# Nanobody substitutions against a Bacillaceae DUF1659 protein

The target is a DUF1659 domain-containing protein from Bacillaceae. Its site combines a helical face, running from a polar end to a hydrophobic patch, with a neighboring strand and loop.

Target sequence: MAISNPFDTNVQLVFDAGVDGEGKPVFKKRTYSNFKTDSTPDQIYQVAQALSSLNNLPLYSVQRVDKHEIVE

Starting nanobody: QVQLQESGGGLVQAGGSLRLSCAASGSTSSIFLMGWYRQAPGKEREQVAGILDDGNTFYADSVKGRFTISRDNDTVYLQMNSLKPEDTAVYYCAAAATIDRRYYRYRGYWGQGTQVTVSS

A model of the two together, with the target as the first chain:
């Protein structure tokens, strides 16, 4: 029976940076590696909002990418 | 209130190492996250690394594998190895203190910055 083992978690944070001189939305994206693979959505969101407080940009979205190894 | 004091910046040749320190004082028990930001001339300030109150760490992709953040009580360190000229910037210590965890509310505090210059 094959099983799936998580080995890497990356989180992409997207912050709302307002609009440019033509009125188009501007976003700032940051990818963070080495999150614990057992991190909960709440734990990740707490981090995202703490980071939002530091850059004074509203949080727009949070995405996580998990990498898994499939083994027997 | 939280006060942050950086030290350890300086001039180093490419490939070299530096260790930055940030001492927190004041209402430090409320700190949820401490971290390092940097701002190079003509660029926006960017996150480099962070450490949570439970010891969990994270890094921006540009420094992964080269920089290590650590914490000893109310002092946070950034070990910077394999430095490149692109790492030249003013490095700022930052802290996010919890206002209300239930509503994800945090208040940010900043140090004065310390210059790191990496020559080729």
């Amino acid at each position: 029976m094959a099983i799936s083992n998580p080995f890497d978690t990356n989180v992409q944070l997207v912050f709302d940076a307002g609009v440019d001189g033509e009125g188009k939305p501007v976003f700032k994206k940051r990818t963070y590696s080495n999150f614990k693979t057992d991190s909960t959505p709440d734990q990740i969101y707490q981090v995202a909002q703490a980071l939002s407080s530091l850059n004074n940009l509203p949080l727009y979205s949070v995405q996580r990418v998990d990498k898994h190894e499939i083994v027997e | 209130q939280v006060q942050l004091q950086e030290s350890g910046g300086g001039l180093v040749q490419a490939g070299g190492s530096l260790r930055l320190s940030c001492a927190a004082s004041g209402s430090t028990s409320s700190i949820f996250l401490m971290g390092w930001y940097r701002q190079a001339p003509g660029k926006e300030r960017e996150q480099v690394a962070g450490i949570l109150d439970d010891g969990n760490t994270f890094y921006a992709d540009s420094v992964k594998g080269r920089f290590t953040i650590s914490r000893d009580n109310d002092t946070v360190y950034l070990q910077m190895n394999s430095l490149k000229p692109e790492d030249t910037a003013v490095y700022y210590c930052a802290a996010a203190a919890t206002i209300d965890r239930r509503y994800y509310r945090y208040r940010g505090y900043w140090g004065q910055g310390t210059q790191v210059t990496v020559s080729s």

All structures and binding outcomes here come from computer modelling, not measurement. Numbering is sequential along each chain, rather than by an antibody scheme. Substitutions are always in the binder, and each round is compared with the reference, the best design so far.

## Round 1: Ala96Tyr and Tyr109Phe

Predicted binding for the Ala96Tyr, Tyr109Phe variant is far weaker than for the starting design. In CDR3, Ala96 rests against the target's Ala50 and Leu54, while Tyr109 only grazes Leu54. The variant has no reliable pose. A ring may not fit where alanine's methyl sits, though the two changes are not separated.

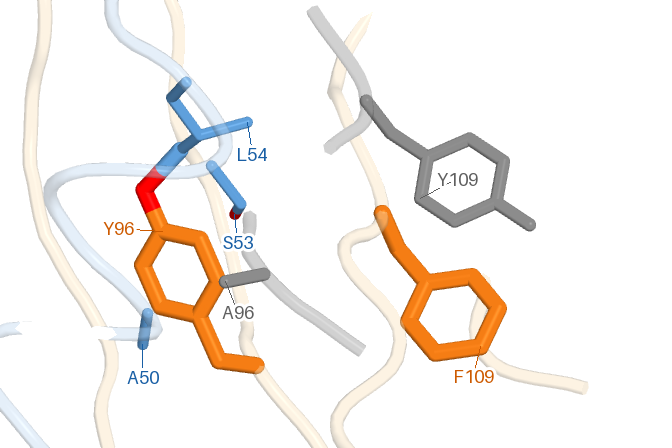
Ala96Tyr and Tyr109Phe near the target's Ala50, Ser53 and Leu54, with old side chains gray, new ones orange and target residues blue. In every panel, a dashed line is a polar contact in that particular model; the text goes by what most predictions agree on, which may be fewer bonds.

## Round 2: Tyr59Arg and Tyr104Phe

Under Tyr59Arg and Tyr104Phe, predicted affinity moves downward. Arg59 in CDR2 keeps the backbone pairing with the target's Ser33. Phe104 in CDR3 still lies against the target's Tyr45, Gln46 and Gln49 but, lacking a hydroxyl, gives up the hydrogen bond to Asp42. The binder's Arg101 also stops packing on Gln46. Either substitution could be responsible.

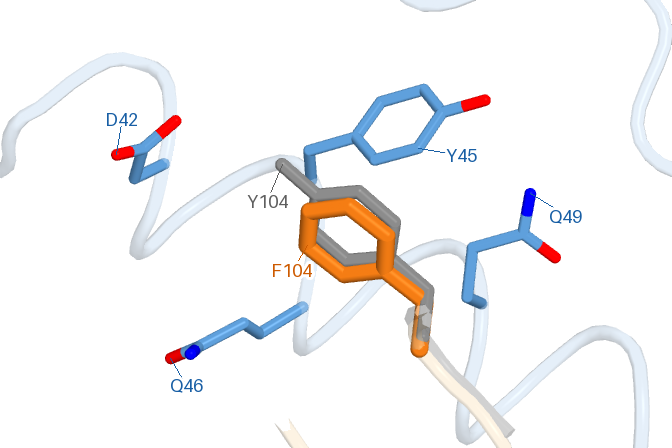
Tyr104Phe beside the target's Asp42, Tyr45, Gln46 and Gln49.

## Round 3: Arg101Met and Tyr106Gly

Arg101Met with Tyr106Gly is predicted to be a severe impairment. Both original CDR3 residues hydrogen-bond to the target's Gln46, and Tyr106 also covers Gln49 and Ala50. The variant cannot be placed with confidence. Glycine removes that cover and adds flexibility, which plausibly loosens the loop's hold on the helix.

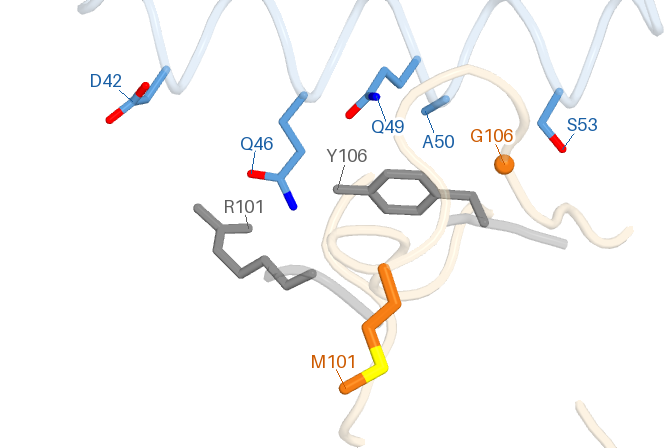
Tyr106Gly and Arg101Met near the target's Asp42, Gln46, Gln49 and Ala50.

## Round 4: Leu52Ser and Tyr59Phe

In the model, Leu52Ser with Tyr59Phe appears to boost binding, and this variant becomes the reference. Ser52 in CDR2 gives up most of leucine's contact with the target's Val47. Phe59 keeps the pairing with target Ser33 and adds packing on Asn34.

Elsewhere, the binder's Leu33 reaches target Ala50, its Asn56 meets Phe35, and its Tyr37 hydrogen-bonds to Asn55. The gain may come from this broader settling of the interface.

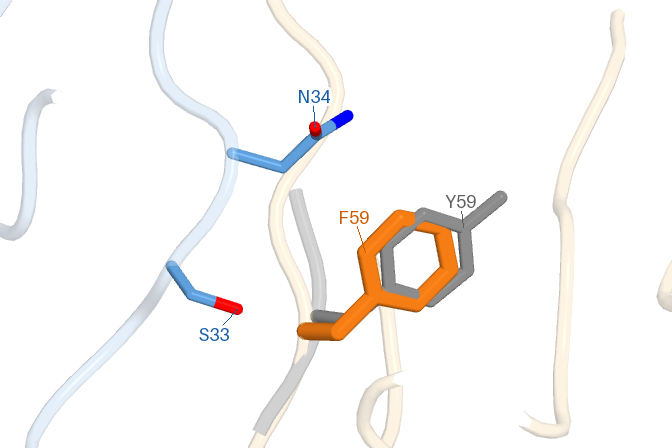
Tyr59Phe beside the target's Ser33 and Asn34.

## Round 5: Ala96Ile and Gly108Lys

For Ala96Ile and Gly108Lys, the computed verdict is strongly unfavorable. Ile96 touches the same target residues as alanine, Ala50 and Leu54. Lys108 in CDR3 turns a glancing contact into packing on target Leu54 and a hydrogen bond to the Ser53 backbone, while the binder's Tyr37 loses its bond to Asn55. These contacts hardly explain so large a drop, although crowding is possible.

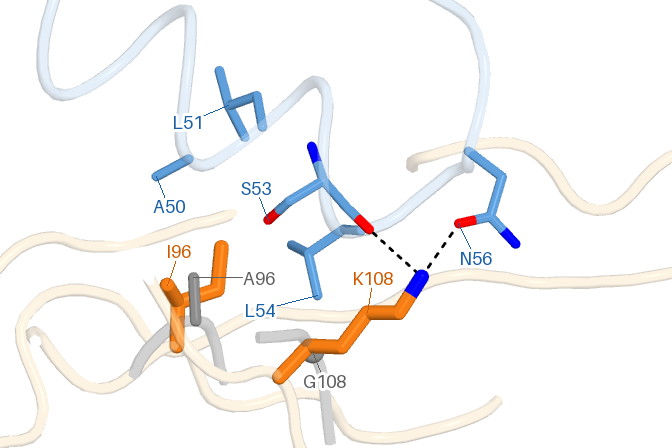
Ala96Ile and Gly108Lys near the target's Ala50, Leu51, Ser53 and Leu54.

## Round 6: Arg101Lys and Tyr106Phe

Predicted binding with Arg101Lys and Tyr106Phe is about level with the reference, which stays. Lys101 still touches the target's Gln46 but loses arginine's hydrogen bond there and its salt bridge with Asp42. Phe106 keeps the ring over target Gln49 and Ala50 without the hydrogen bonds to Gln46 and Ser53. These polar links seem dispensable, perhaps because water can replace them.

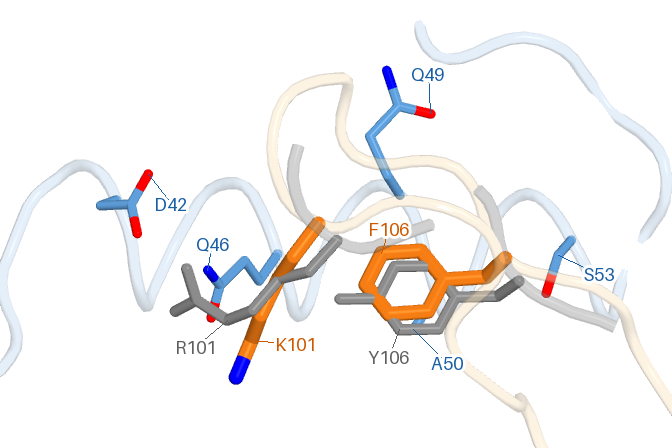
Tyr106Phe and Arg101Lys near the target's Asp42, Gln46, Gln49, Ala50 and Ser53.

## Round 7: Leu33Tyr and Gly108Ser

Under Leu33Tyr and Gly108Ser, modelled affinity falls. Leu33 in CDR1 fits against the target's hydrophobic Val47, Ala50 and Leu51, whereas tyrosine trades Ala50 for Leu54. Ser108 gains a hydrogen bond to target Ser53, but the binder's Ala96 loses Ala50 and its Glu44 loses a salt bridge with Lys28. The larger ring may shift the binder along the helix.

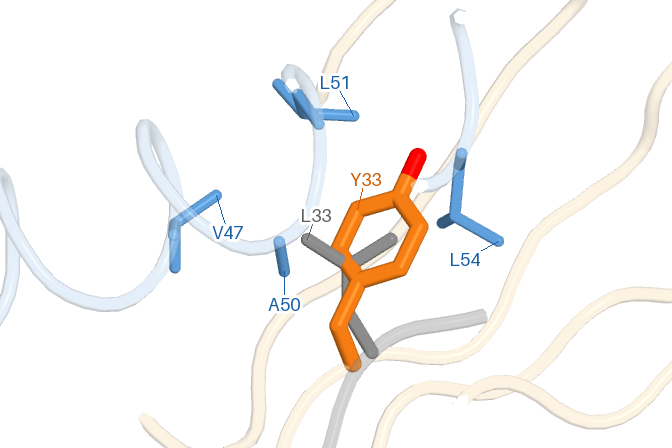
Leu33Tyr against the target's Val47, Ala50, Leu51 and Leu54.

## Round 8: Asn56Ile and Tyr104Gln

Asn56Ile with Tyr104Gln is a probable improvement in the model and becomes the reference. Asn56 in CDR2 hydrogen-bonds to the target's Ser39 and Lys36 backbone. Isoleucine instead packs among Phe35, Ser39, Gln43 and Val47, a partly hydrophobic spot that plausibly suits a branched, nonpolar side chain.

Gln104 stays against target Tyr45 and Gln49 without the Asp42 hydrogen bond, so that bond looks inessential. The binder's Phe59, Asp61 and Lys64 all gain interactions with target Asn34, although the Lys28 salt bridge is lost.

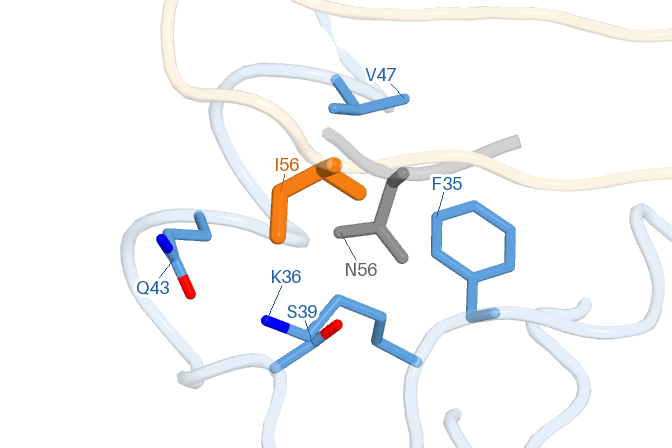
Asn56Ile among the target's Phe35, Lys36, Ser39, Gln43 and Val47.

## Round 9: Asp53Ser and Ile56Asn

In the model, Asp53Ser with Ile56Asn appears to compromise binding. Position 53 in CDR2 has no lasting target contact in either form. Asn56 recovers its hydrogen bonds but leaves the target's Gln43 and Val47, and the new interactions with Asn34 disappear. This supports isoleucine as a contributor to the previous gain, though Ser53 could affect the loop's shape.

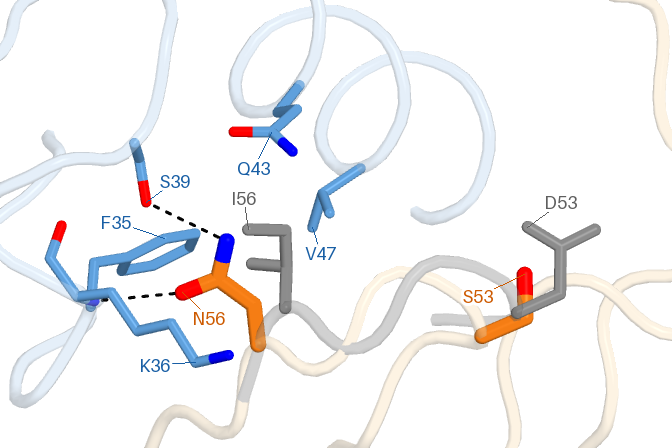
Ile56Asn and Asp53Ser near the target's Phe35, Lys36, Ser39, Gln43 and Val47.

## Round 10: Ile56Trp and Phe58Ile

For Ile56Trp and Phe58Ile, the predicted verdict is strongly unfavorable. Phe58 in CDR2 bridges strand, loop and helix through the target's Tyr32, Phe35, Val47 and Leu51, while Ile58 retains only Tyr32. Trp56 touches target Lys36 instead of Val47, and the binder's Phe59 loses its pairing with Ser33. The hydrophobic center of the site is probably left poorly filled.

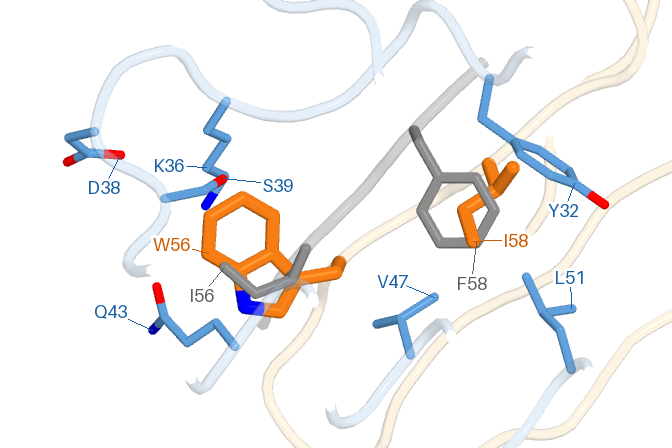
Ile56Trp and Phe58Ile near the target's Tyr32, Lys36, Val47 and Leu51.

## Round 11: Phe58Leu and Ala95Ser

Predicted binding for the Phe58Leu, Ala95Ser variant is weaker than for the reference. Leu58 reaches the same target residues as phenylalanine, yet neighboring Phe59 loses its backbone bonds to the target's Ser33 and Asn34. Position 95 in CDR3 only brushes target Leu54 either way. The ring's size and flatness may help hold CDR2 against the strand.

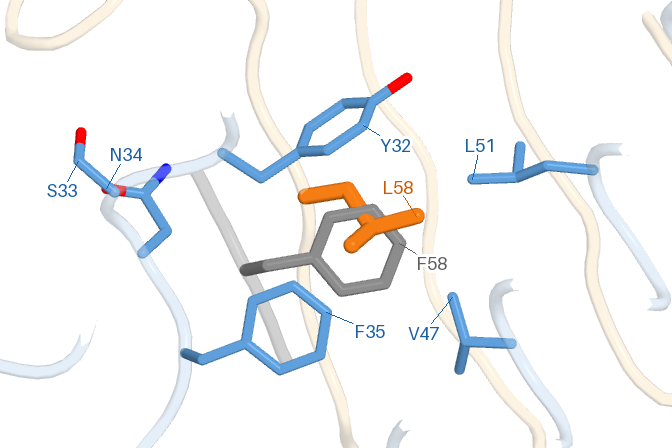
Phe58Leu among the target's Tyr32, Phe35, Val47 and Leu51.

## Round 12: Asp54Trp and Tyr106Phe

Under Asp54Trp and Tyr106Phe, computed affinity drops sharply. Phe106 keeps tyrosine's packing on the target's Gln49 and Ala50. Trp54 in CDR2 presses on target Gln43 and Gln46, which aspartate only skims, and the binder's hydrogen bonds to Asn34 vanish. Since Phe106 was tolerated in round 6, the bulky tryptophan is the likelier cause.

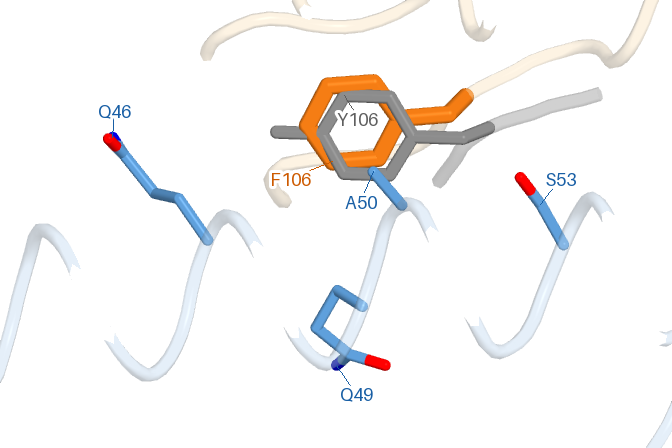
Tyr106Phe beside the target's Gln46, Gln49, Ala50 and Ser53.

## Round 13: Phe58Gly and Arg107Leu

Phe58Gly with Arg107Leu is a probable major impairment in the model. Gly58 has no stable target contact, and the binder again loses its hydrogen bonds to the target's Asn34. Position 107 in CDR3 remains marginal, just reaching target Ser53. Emptying the space that the ring fills is the most natural explanation.

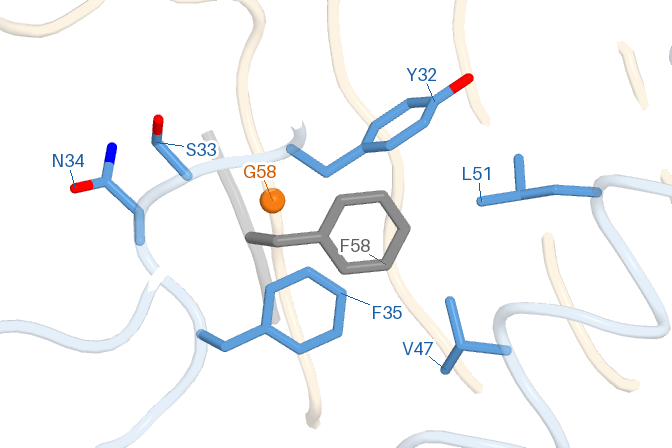
Phe58Gly near the target's Tyr32, Phe35, Val47 and Leu51.

## Round 14: Leu33Gly and Thr57Phe

Leu33Gly with Thr57Phe is predicted to compromise binding severely. No dependable pose emerges. Glycine removes the side chain that meets the target's Ala50 and Leu51, while phenylalanine adds bulk where Thr57 in CDR2 lightly touches the target's Asn34, Phe35 and Lys36. Either lost packing or crowding could account for it.

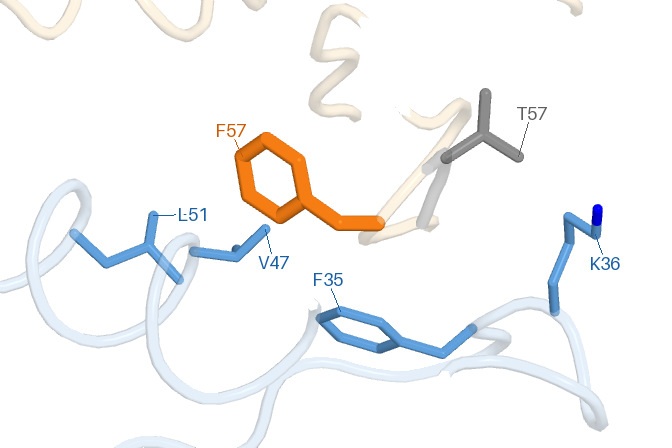
Thr57Phe laid onto the reference pose, near the target's Phe35, Lys36, Val47 and Leu51.

## Round 15: Phe59Leu and Ala95Ile

For Phe59Leu and Ala95Ile, the computed verdict is neutral, and the reference stays. Leu59 preserves the hydrogen bonds to the target's Ser33 and Asn34, and Ile95 remains at the fringe of target Leu54. Those bonds use the binder's backbone, which may be why the ring at 59 can be spared.

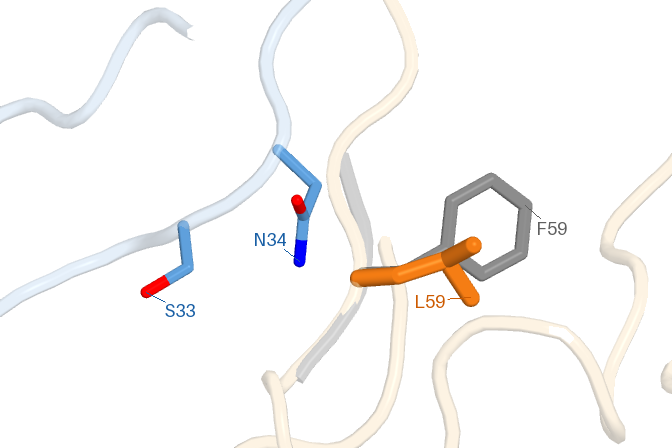
Phe59Leu beside the target's Ser33 and Asn34.

## Round 16: Phe59Val and Gly108Phe

Predicted binding with Phe59Val and Gly108Phe is far below the reference. The variant's placement is too uncertain to assign contacts. Valine could disturb the pairing with the target's Ser33, or phenylalanine could crowd target Ser53 and Leu54. Poor results with Lys108 and Ser108 point toward position 108, though it is never changed alone.

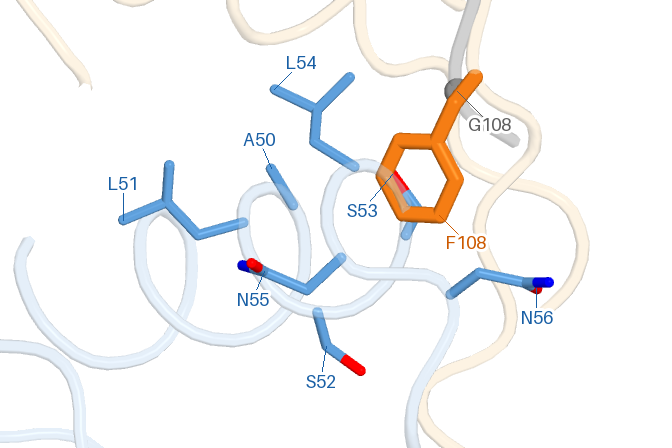
Gly108Phe laid onto the reference pose, near the target's Ser53, Leu54 and Asn55.

## Round 17: Leu33Asp and Tyr109Ile

Under Leu33Asp and Tyr109Ile, predicted affinity falls steeply. The model finds no convincing arrangement for the complex. Aspartate would put a charge against the target's nonpolar Ala50 and Leu51, where shedding water is likely to be costly. Tyr109 has only slight contact with target Leu54, but its replacement may also matter.

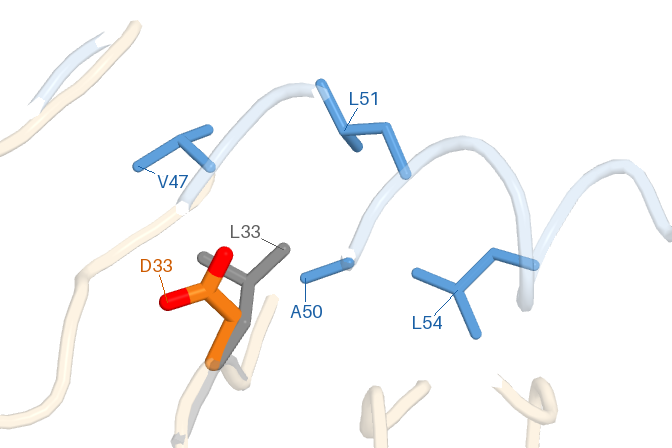
Leu33Asp laid onto the reference pose, near the target's Val47, Ala50, Leu51 and Leu54.

## The resulting design

The best design is that of round 8, carrying Leu52Ser, Asn56Ile, Tyr59Phe and Tyr104Gln. It has a confidently modelled interface and is predicted to bind far better than the starting nanobody.

Final sequence: QVQLQESGGGLVQAGGSLRLSCAASGSTSSIFLMGWYRQAPGKEREQVAGISDDGITFFADSVKGRFTISRDNDTVYLQMNSLKPEDTAVYYCAAAATIDRRYQRYRGYWGQGTQVTVSS

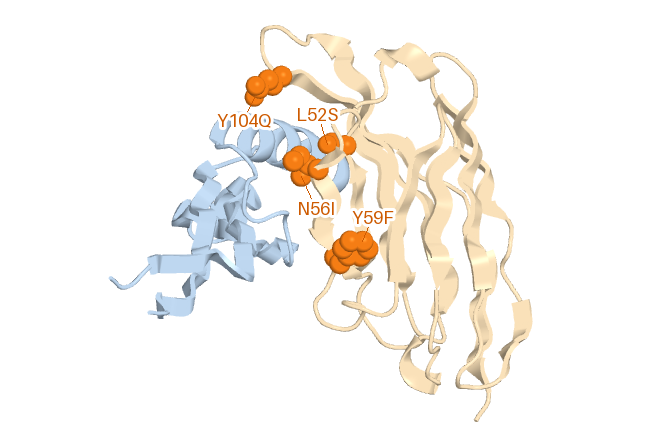
The final complex, with the target pale blue, the binder pale orange and side chains that differ from the start as orange spheres.

## What this target wants from a binder

The predictions favor well-fitted nonpolar packing, though paired substitutions make each position's role an inference. At the center, they favor an aromatic Phe58 against the target's Tyr32, Phe35, Val47 and Leu51, a branched Ile56 beside it, and Leu33 on target Ala50 and Leu51. The binder's Phe32, Tyr37, Ala94 and Trp110 complete the cover over the helix but are never varied.

At the edges, the predictions favor backbone bonds from position 59 to the target's Ser33 and Asn34, with phenylalanine or leucine serving. They also favor a ring at 106 over target Gln49 and Ala50. The polar links of binder positions 101, 104 and 106 appear expendable.

They disfavor enlarging the binder's Ala96 or Gly108, placing tryptophan at 54, shrinking Phe58, or exchanging Leu33 for glycine, a charge or a bulky ring.